Q: A lysine on one strand of the target, an AB hydrolase-1 domain-containing protein, makes the site's only salt bridge with a 75-residue minibinder.

The target is: MPYLKLRDEAELYYKDWGNPEGAIVTFSHGWPLSSDNWENQMMYLADHGFRVIAHDRRGHGRSTQTWHGNNMDTFVDDLEELFAHLKVKNAVMVGHSHGGGEVTHYLGKHGTSRFKKAVLVGAVPP

The starting binder is: QSPDDEILDEWLRRPSKVIPPPDASVERLRDDEVLIDEELGITYWRRDGILFARIGASTFRLEIRYGAYVLTALN

This is the structural model for those sequences.
Amino acid sequence: MPYLKLRDEAELYYKDWGNPEGAIVTFSHGWPLSSDNWENQMMYLADHGFRVIAHDRRGHGRSTQTWHGNNMDTFVDDLEELFAHLKVKNAVMVGHSHGGGEVTHYLGKHGTSRFKKAVLVGAVPP
Amino acid sequence: QSPDDEILDEWLRRPSKVIPPPDASVERLRDDEVLIDEELGITYWRRDGILFARIGASTFRLEIRYGAYVLTALN
Repeated sequence: MPYLKLRDEAELYYKDWGNPEGAIVTFSHGWPLSSDNWENQMMYLADHGFRVIAHDRRGHGRSTQTWHGNNMDTFVDDLEELFAHLKVKNAVMVGHSHGGGEVTHYLGKHGTSRFKKAVLVGAVPP
Repeated sequence: QSPDDEILDEWLRRPSKVIPPPDASVERLRDDEVLIDEELGITYWRRDGILFARIGASTFRLEIRYGAYVLTALN
């Protein structure tokens, strides 16, 4: 199961599925969900040649619960570490509900150097 | 439009229950109107019939497709 050890020793669980050379789509889940909620969507895109990446936000799913850092600044810095590790570029960033807030906060703090598009959705995809 | 963009549009159109965008007022913006969502840090506006958004230092073209906001980065 792939984990990334972050700067503060927390472990971030992630999925990296599909074509390693494909166009990249990343997924940010809503509260109190996890990357598992994206699996049907990820399988569809992977079957169509994309590389699809989803993480469990700090304090959620299989990722480490920490005493500190449960705020948007920390969440998006975690994402920047993950995206650097996975070499995310020219990608599409998808967020649902609270994950939409994570996407907008990420883009506000880290800019658009890795992402050409973002998609904000209000409901949990089937 | 690239083949990847066509696949993404079809993926977005599939029958997942996409509930309305976070702020329906964005869809109703008239030309030269501005809407500021201070909690999310997004500024929306319409010019010449086209929706735009600013997040931080970045500007996006905004489209509303199948109930989702699709933001395309502008350089």

How do they fit together?

A: That lysine, K117, pairs with binder D5. The binder's first helix sets W11 into a largely hydrophobic patch, while its fifth strand pairs with the target's backbone. Every structure and effect on binding here comes from computation rather than experiment. Each step is compared with the incumbent, the best binder so far.

Q: Binder G56, in a loop, grazes target G108, and A68, on the fifth strand, grazes target V119, L120 and V121. Is binding lost with G56S and A68Y?

A: Yes, predicted binding declines. S56 hydrogen-bonds to the G108 backbone and Y68 rests on V119 and V121, but the salt bridge disappears. Neither substitution can be blamed alone.

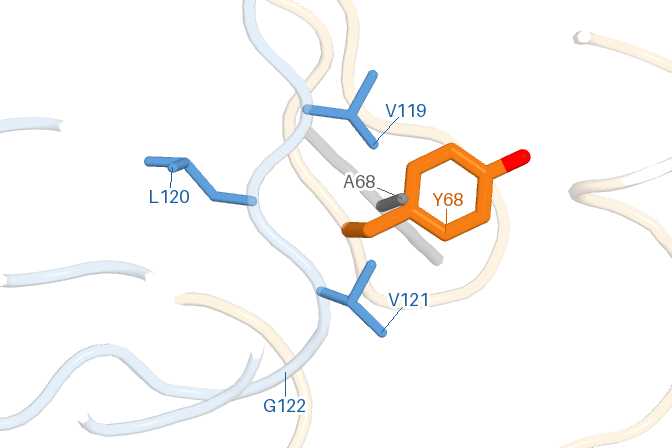
A68Y beside target V119 to G122, with the old side chain gray, the new one orange and target residues blue. These views use one predicted model apiece and draw its polar contacts as dashes; the description keeps to bonds found in a majority of the models.

Q: F60, on the binder's fourth strand, lies against target L107 and T112. Would F60R hold on more firmly?

A: No, far less firmly in the model. Arginine keeps T112 but loses L107, and binder A73 loses T112. This patch probably needs a hydrophobic cover.

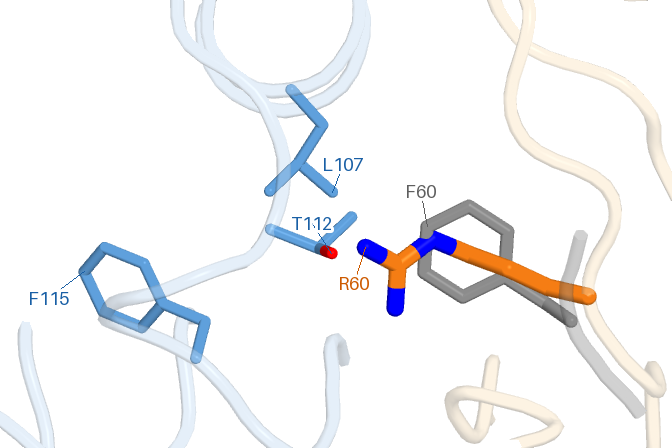
F60R beside target L107, T112 and F115.

Q: Binder I55, on the third strand, contacts target T104 and L107, while V70, on the fifth, skims target A118 and V119. What do I55F and V70F do to affinity?

A: They sharply lower predicted affinity. F55 keeps both partners and F70 meets V119, but binder L8 leaves target F50. One or both rings may be too bulky.

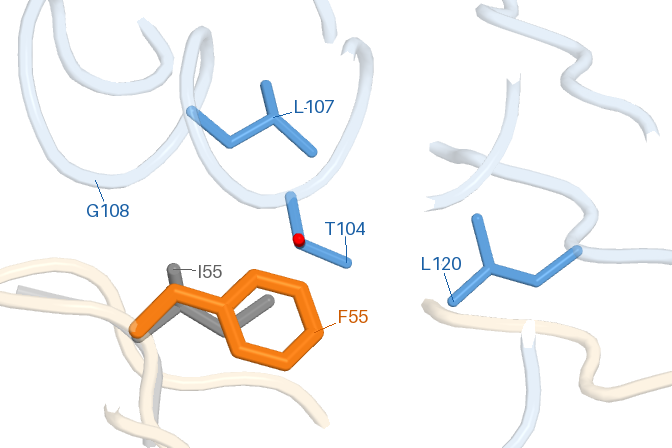
I55F beside target T104, L107, G108 and L120.

Q: R14, in the binder's first helix, leans on target Y44. Is R14Q predicted to bind more strongly?

A: No, it appears comparable. Glutamine also reaches Y44, suggesting the charge is dispensable.

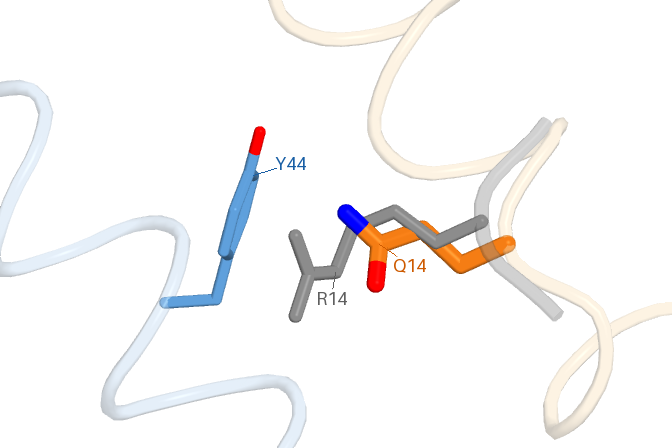
R14Q beside target Y44.

Q: S16, in that helix, touches target P126, and binder Y69 meets target L120 through packing and a backbone hydrogen bond. Is binding lost with S16E and Y69L?

A: No, predicted binding is preserved. E16 leaves P126 and the salt bridge goes, but L69 keeps both L120 interactions, which may matter more.

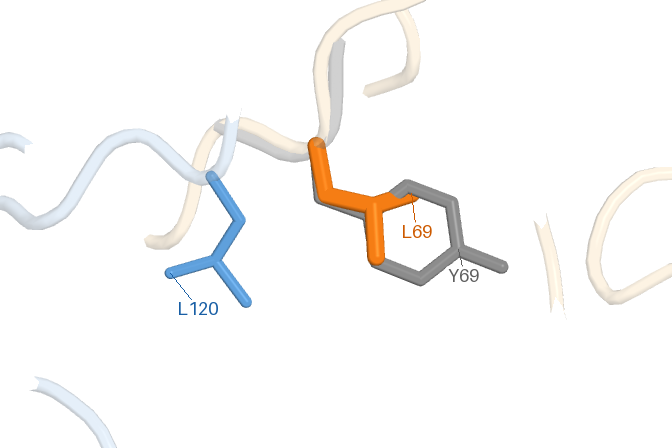
Y69L beside target L120.

Q: Back to binder A68, lightly touching target V119 to V121: would A68E give a firmer hold?

A: No, the modelled hold is weaker. Glutamate contacts V121 and hydrogen-bonds to the backbone of target G122, while the salt bridge is lost. Both larger residues tried here accompany declines, so room may be limited.

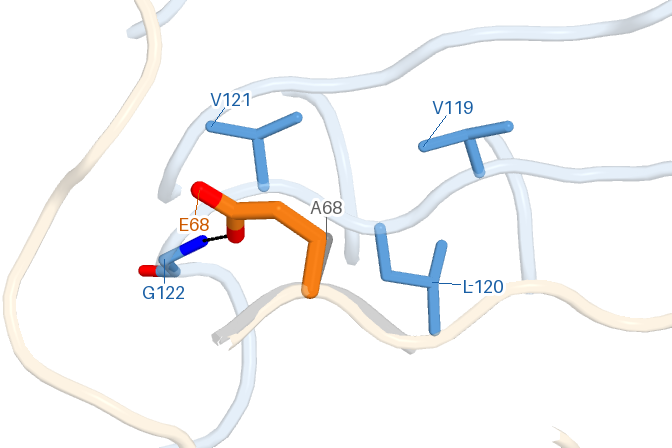
A68E beside target V119 to G122.

Q: Binder K17, in the first helix, brushes target P126, and S58, on the fourth strand, brushes target G111 and T112. How do K17E and S58V affect affinity?

A: Predicted affinity holds steady. E17 has no lasting contact and V58 settles against T112, so both positions may be peripheral. The starting design remains the incumbent.

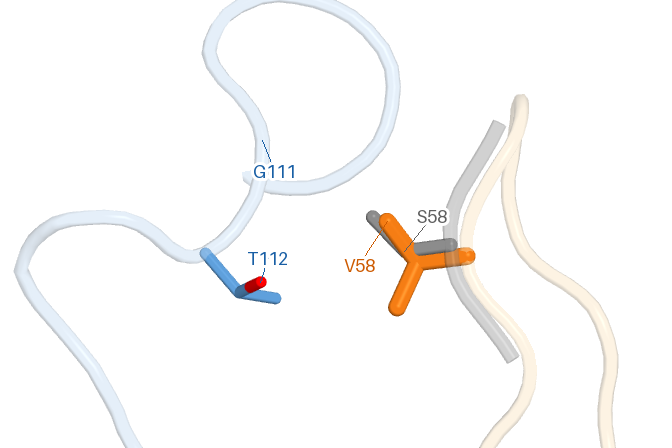
S58V beside target G111 and T112.

Q: I19, in a binder loop, only just reaches target G122 and A123. Is I19K predicted to bind more strongly?

A: Yes, it appears to, and it becomes the incumbent. The lysine has no stable target partner, but binder E39 now meets target P125, and binder L40 meets target A123 and P125. The benefit may come indirectly through that loop.

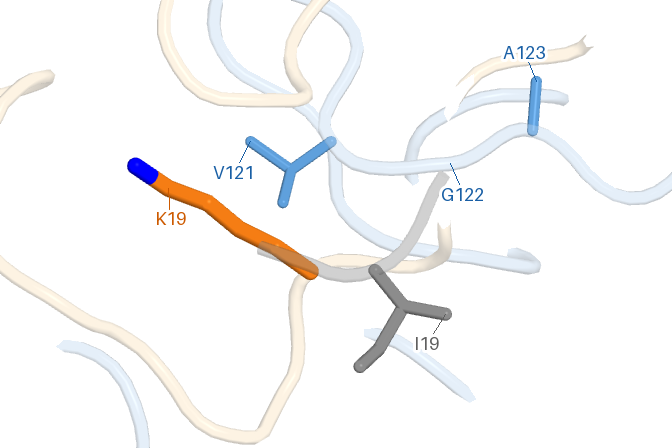
I19K beside target V121, G122 and A123.

Q: With that lysine unpartnered, is binding lost with K19R?

A: No, it is preserved in the prediction, and K19 stays. Arginine grazes target V121, while binder L40 gains target V124 and a hydrogen bond to target T104, to no evident benefit. Either long, positive side chain seems acceptable.

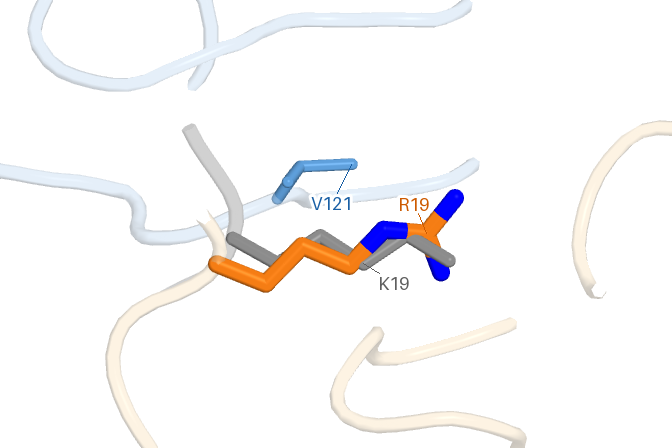
K19R beside target V121.

Q: Binder loop residue E39 rests on target P125. Would E39T grip more firmly?

A: No, the computed grip is about the same. Threonine also rests on P125, so that contact apparently needs no charge.

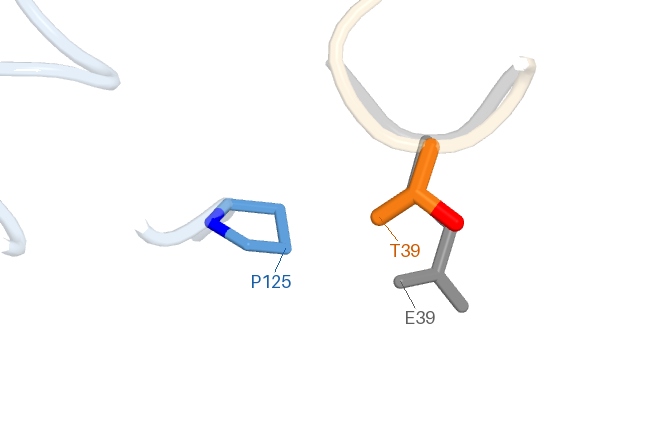
E39T beside target P125.

Q: Binder W11 sits among target F27, Q41, Y44, L45 and V94, while T72, on the fifth strand, skims target K116 and K117. What do W11F and T72D do to affinity?

A: Nothing meaningful is predicted, so neither is kept. F11 loses only V94, and D72 forms a salt bridge with K117. Both could be neutral, or a loss and a gain could cancel.

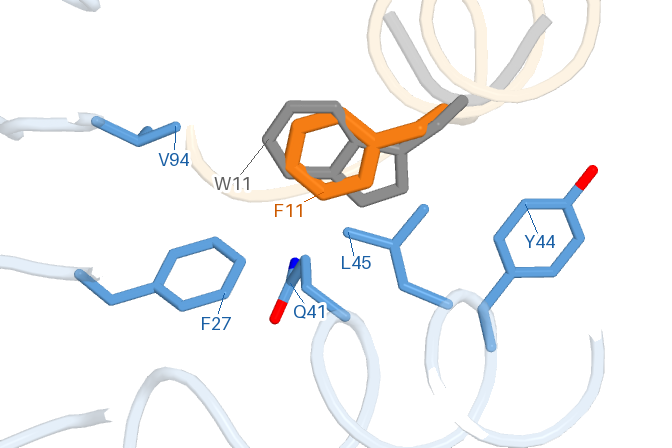
W11F among target F27, Q41, Y44, L45 and V94.

Q: L71, on the same binder strand, nestles against target A118 and L120 and pairs with the A118 backbone. Is L71A predicted to bind more strongly?

A: No, it appears weaker. Alanine keeps the backbone hydrogen bond but loses both packing contacts, suggesting that strand pairing needs hydrophobic support here.

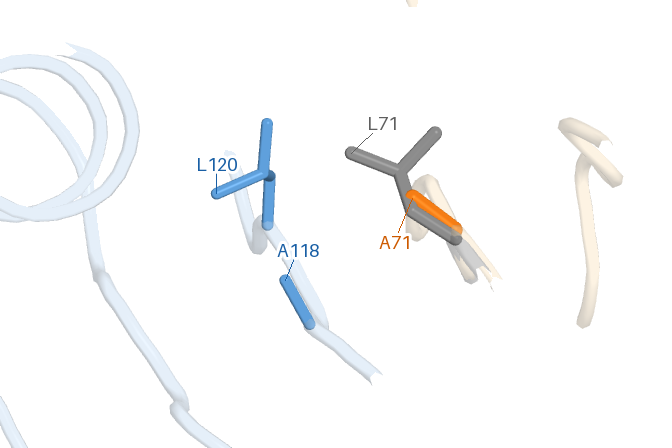
L71A beside target A118 and L120.

Q: Binder E63, on the fourth strand, has no lasting target contact, and Y69 now makes only its backbone bond to target L120. Is binding lost with E63R and Y69H?

A: No, predicted binding improves, and both join the incumbent. R63 remains unpartnered and H69 keeps the bond. Binder L40 gains target V124 and a hydrogen bond to target T104, but it did so with K19R too, so the contacts leave this gain unexplained.

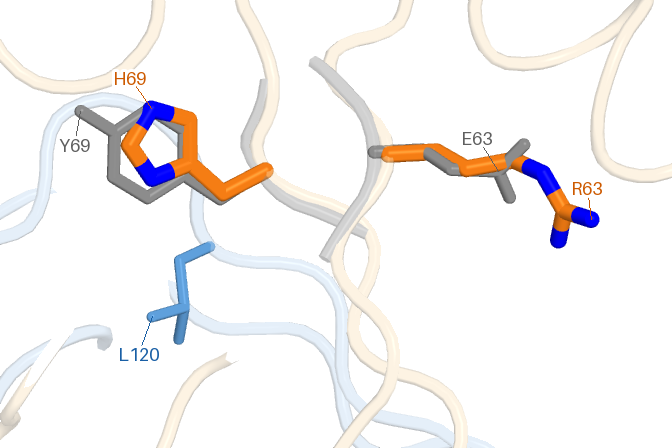
Y69H and E63R, shown with target L120.

Q: Binder D5 bridges to target K117, and L71 still covers target A118 and L120. Would D5S with L71F hold on more firmly?

A: No, a looser hold is expected. S5 gives up the salt bridge, while F71 retains leucine's contacts. The bridge vanished harmlessly with S16E and Y69L, so the ring's bulk may contribute, but neither substitution is isolated.

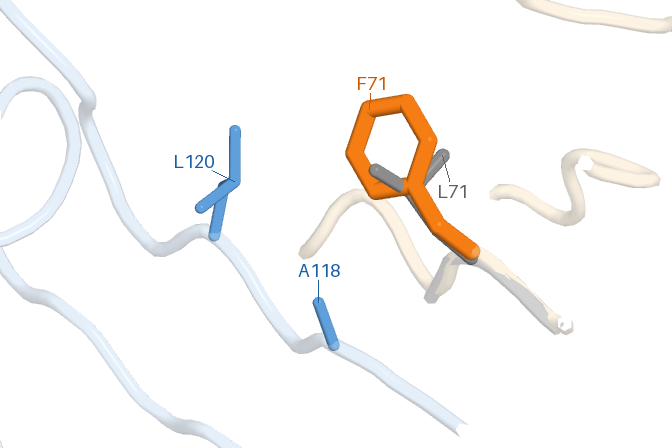
L71F beside target A118 and L120.

Q: P15, in the binder's first helix, has no regular target partner. What does P15L do to affinity?

A: It raises predicted affinity and is carried forward. Leucine lies against target W38 and Q41, binder K19 now reaches target W38 and H96, and binder L12 meets target V119. Leucine probably fills unused space, and removing proline may also steady the helix.

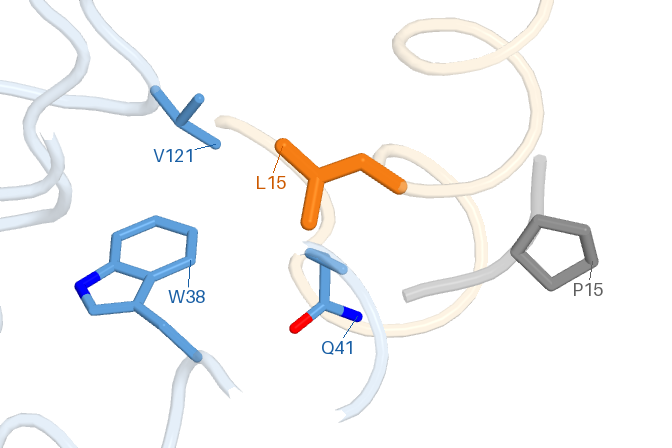
P15L beside target W38, Q41 and V121, with the old binder laid onto the new pose.

Q: With binder L12 on target V119, and I55 on target T104 and L107, is L12R plus I55V predicted to bind more strongly?

A: No, it appears far weaker. R12 only grazes V119 and binder L15 loses target W38, while V55 keeps both partners. A charge may unsettle the helix's hydrophobic face, though the shorter valine could also contribute.

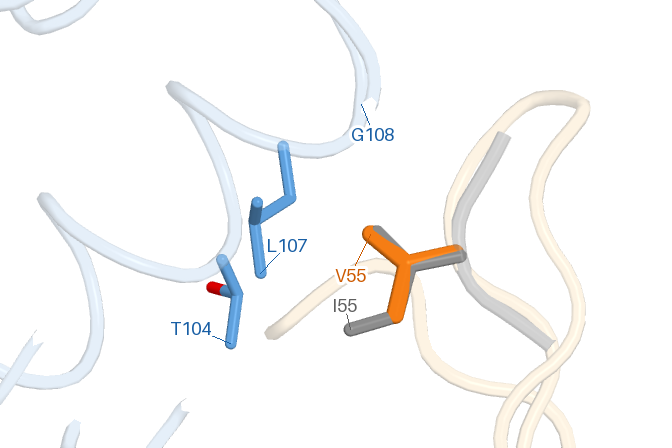
I55V beside target T104, L107 and G108.

Q: Which design is best overall?

A: The incumbent carrying I19K, E63R, Y69H and P15L. It is predicted to bind far better than the start, with a confidently modelled interface.

Its sequence is: QSPDDEILDEWLRRLSKVKPPPDASVERLRDDEVLIDEELGITYWRRDGILFARIGASTFRLRIRYGAHVLTALN

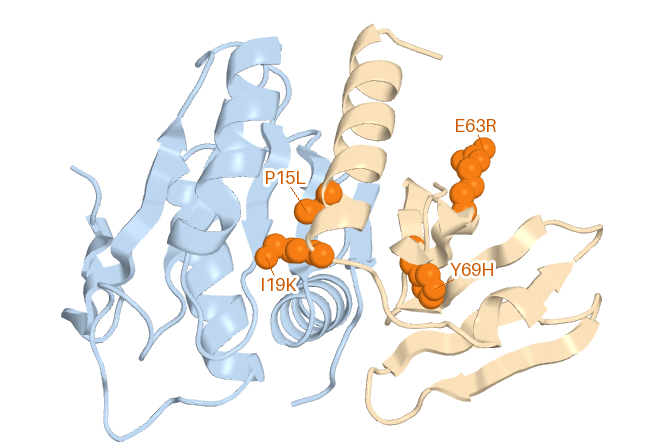
The final complex, with the target pale blue, the binder pale orange and side chains that differ from the start as orange spheres.

Q: What does this target want from a binder?

A: The predictions favor a hydrophobic helix face, with binder L8, L12 and L15 around an aromatic residue at 11. On the binder's strands, they favor I55 and F60 over target L107, and L71 over target A118 and L120, alongside backbone pairing from binder 69, 71 and 73. Lysine or arginine suits binder 19, R63 and H69 help as a pair, and 14 and 39 tolerate the neutral polar residues tried.

They disfavor arginine at binder 60, alanine at 71 and glutamate at 68. Arginine at 12 and rings at 55, 68, 70 or 71 also warrant caution, although that evidence comes only from paired substitutions.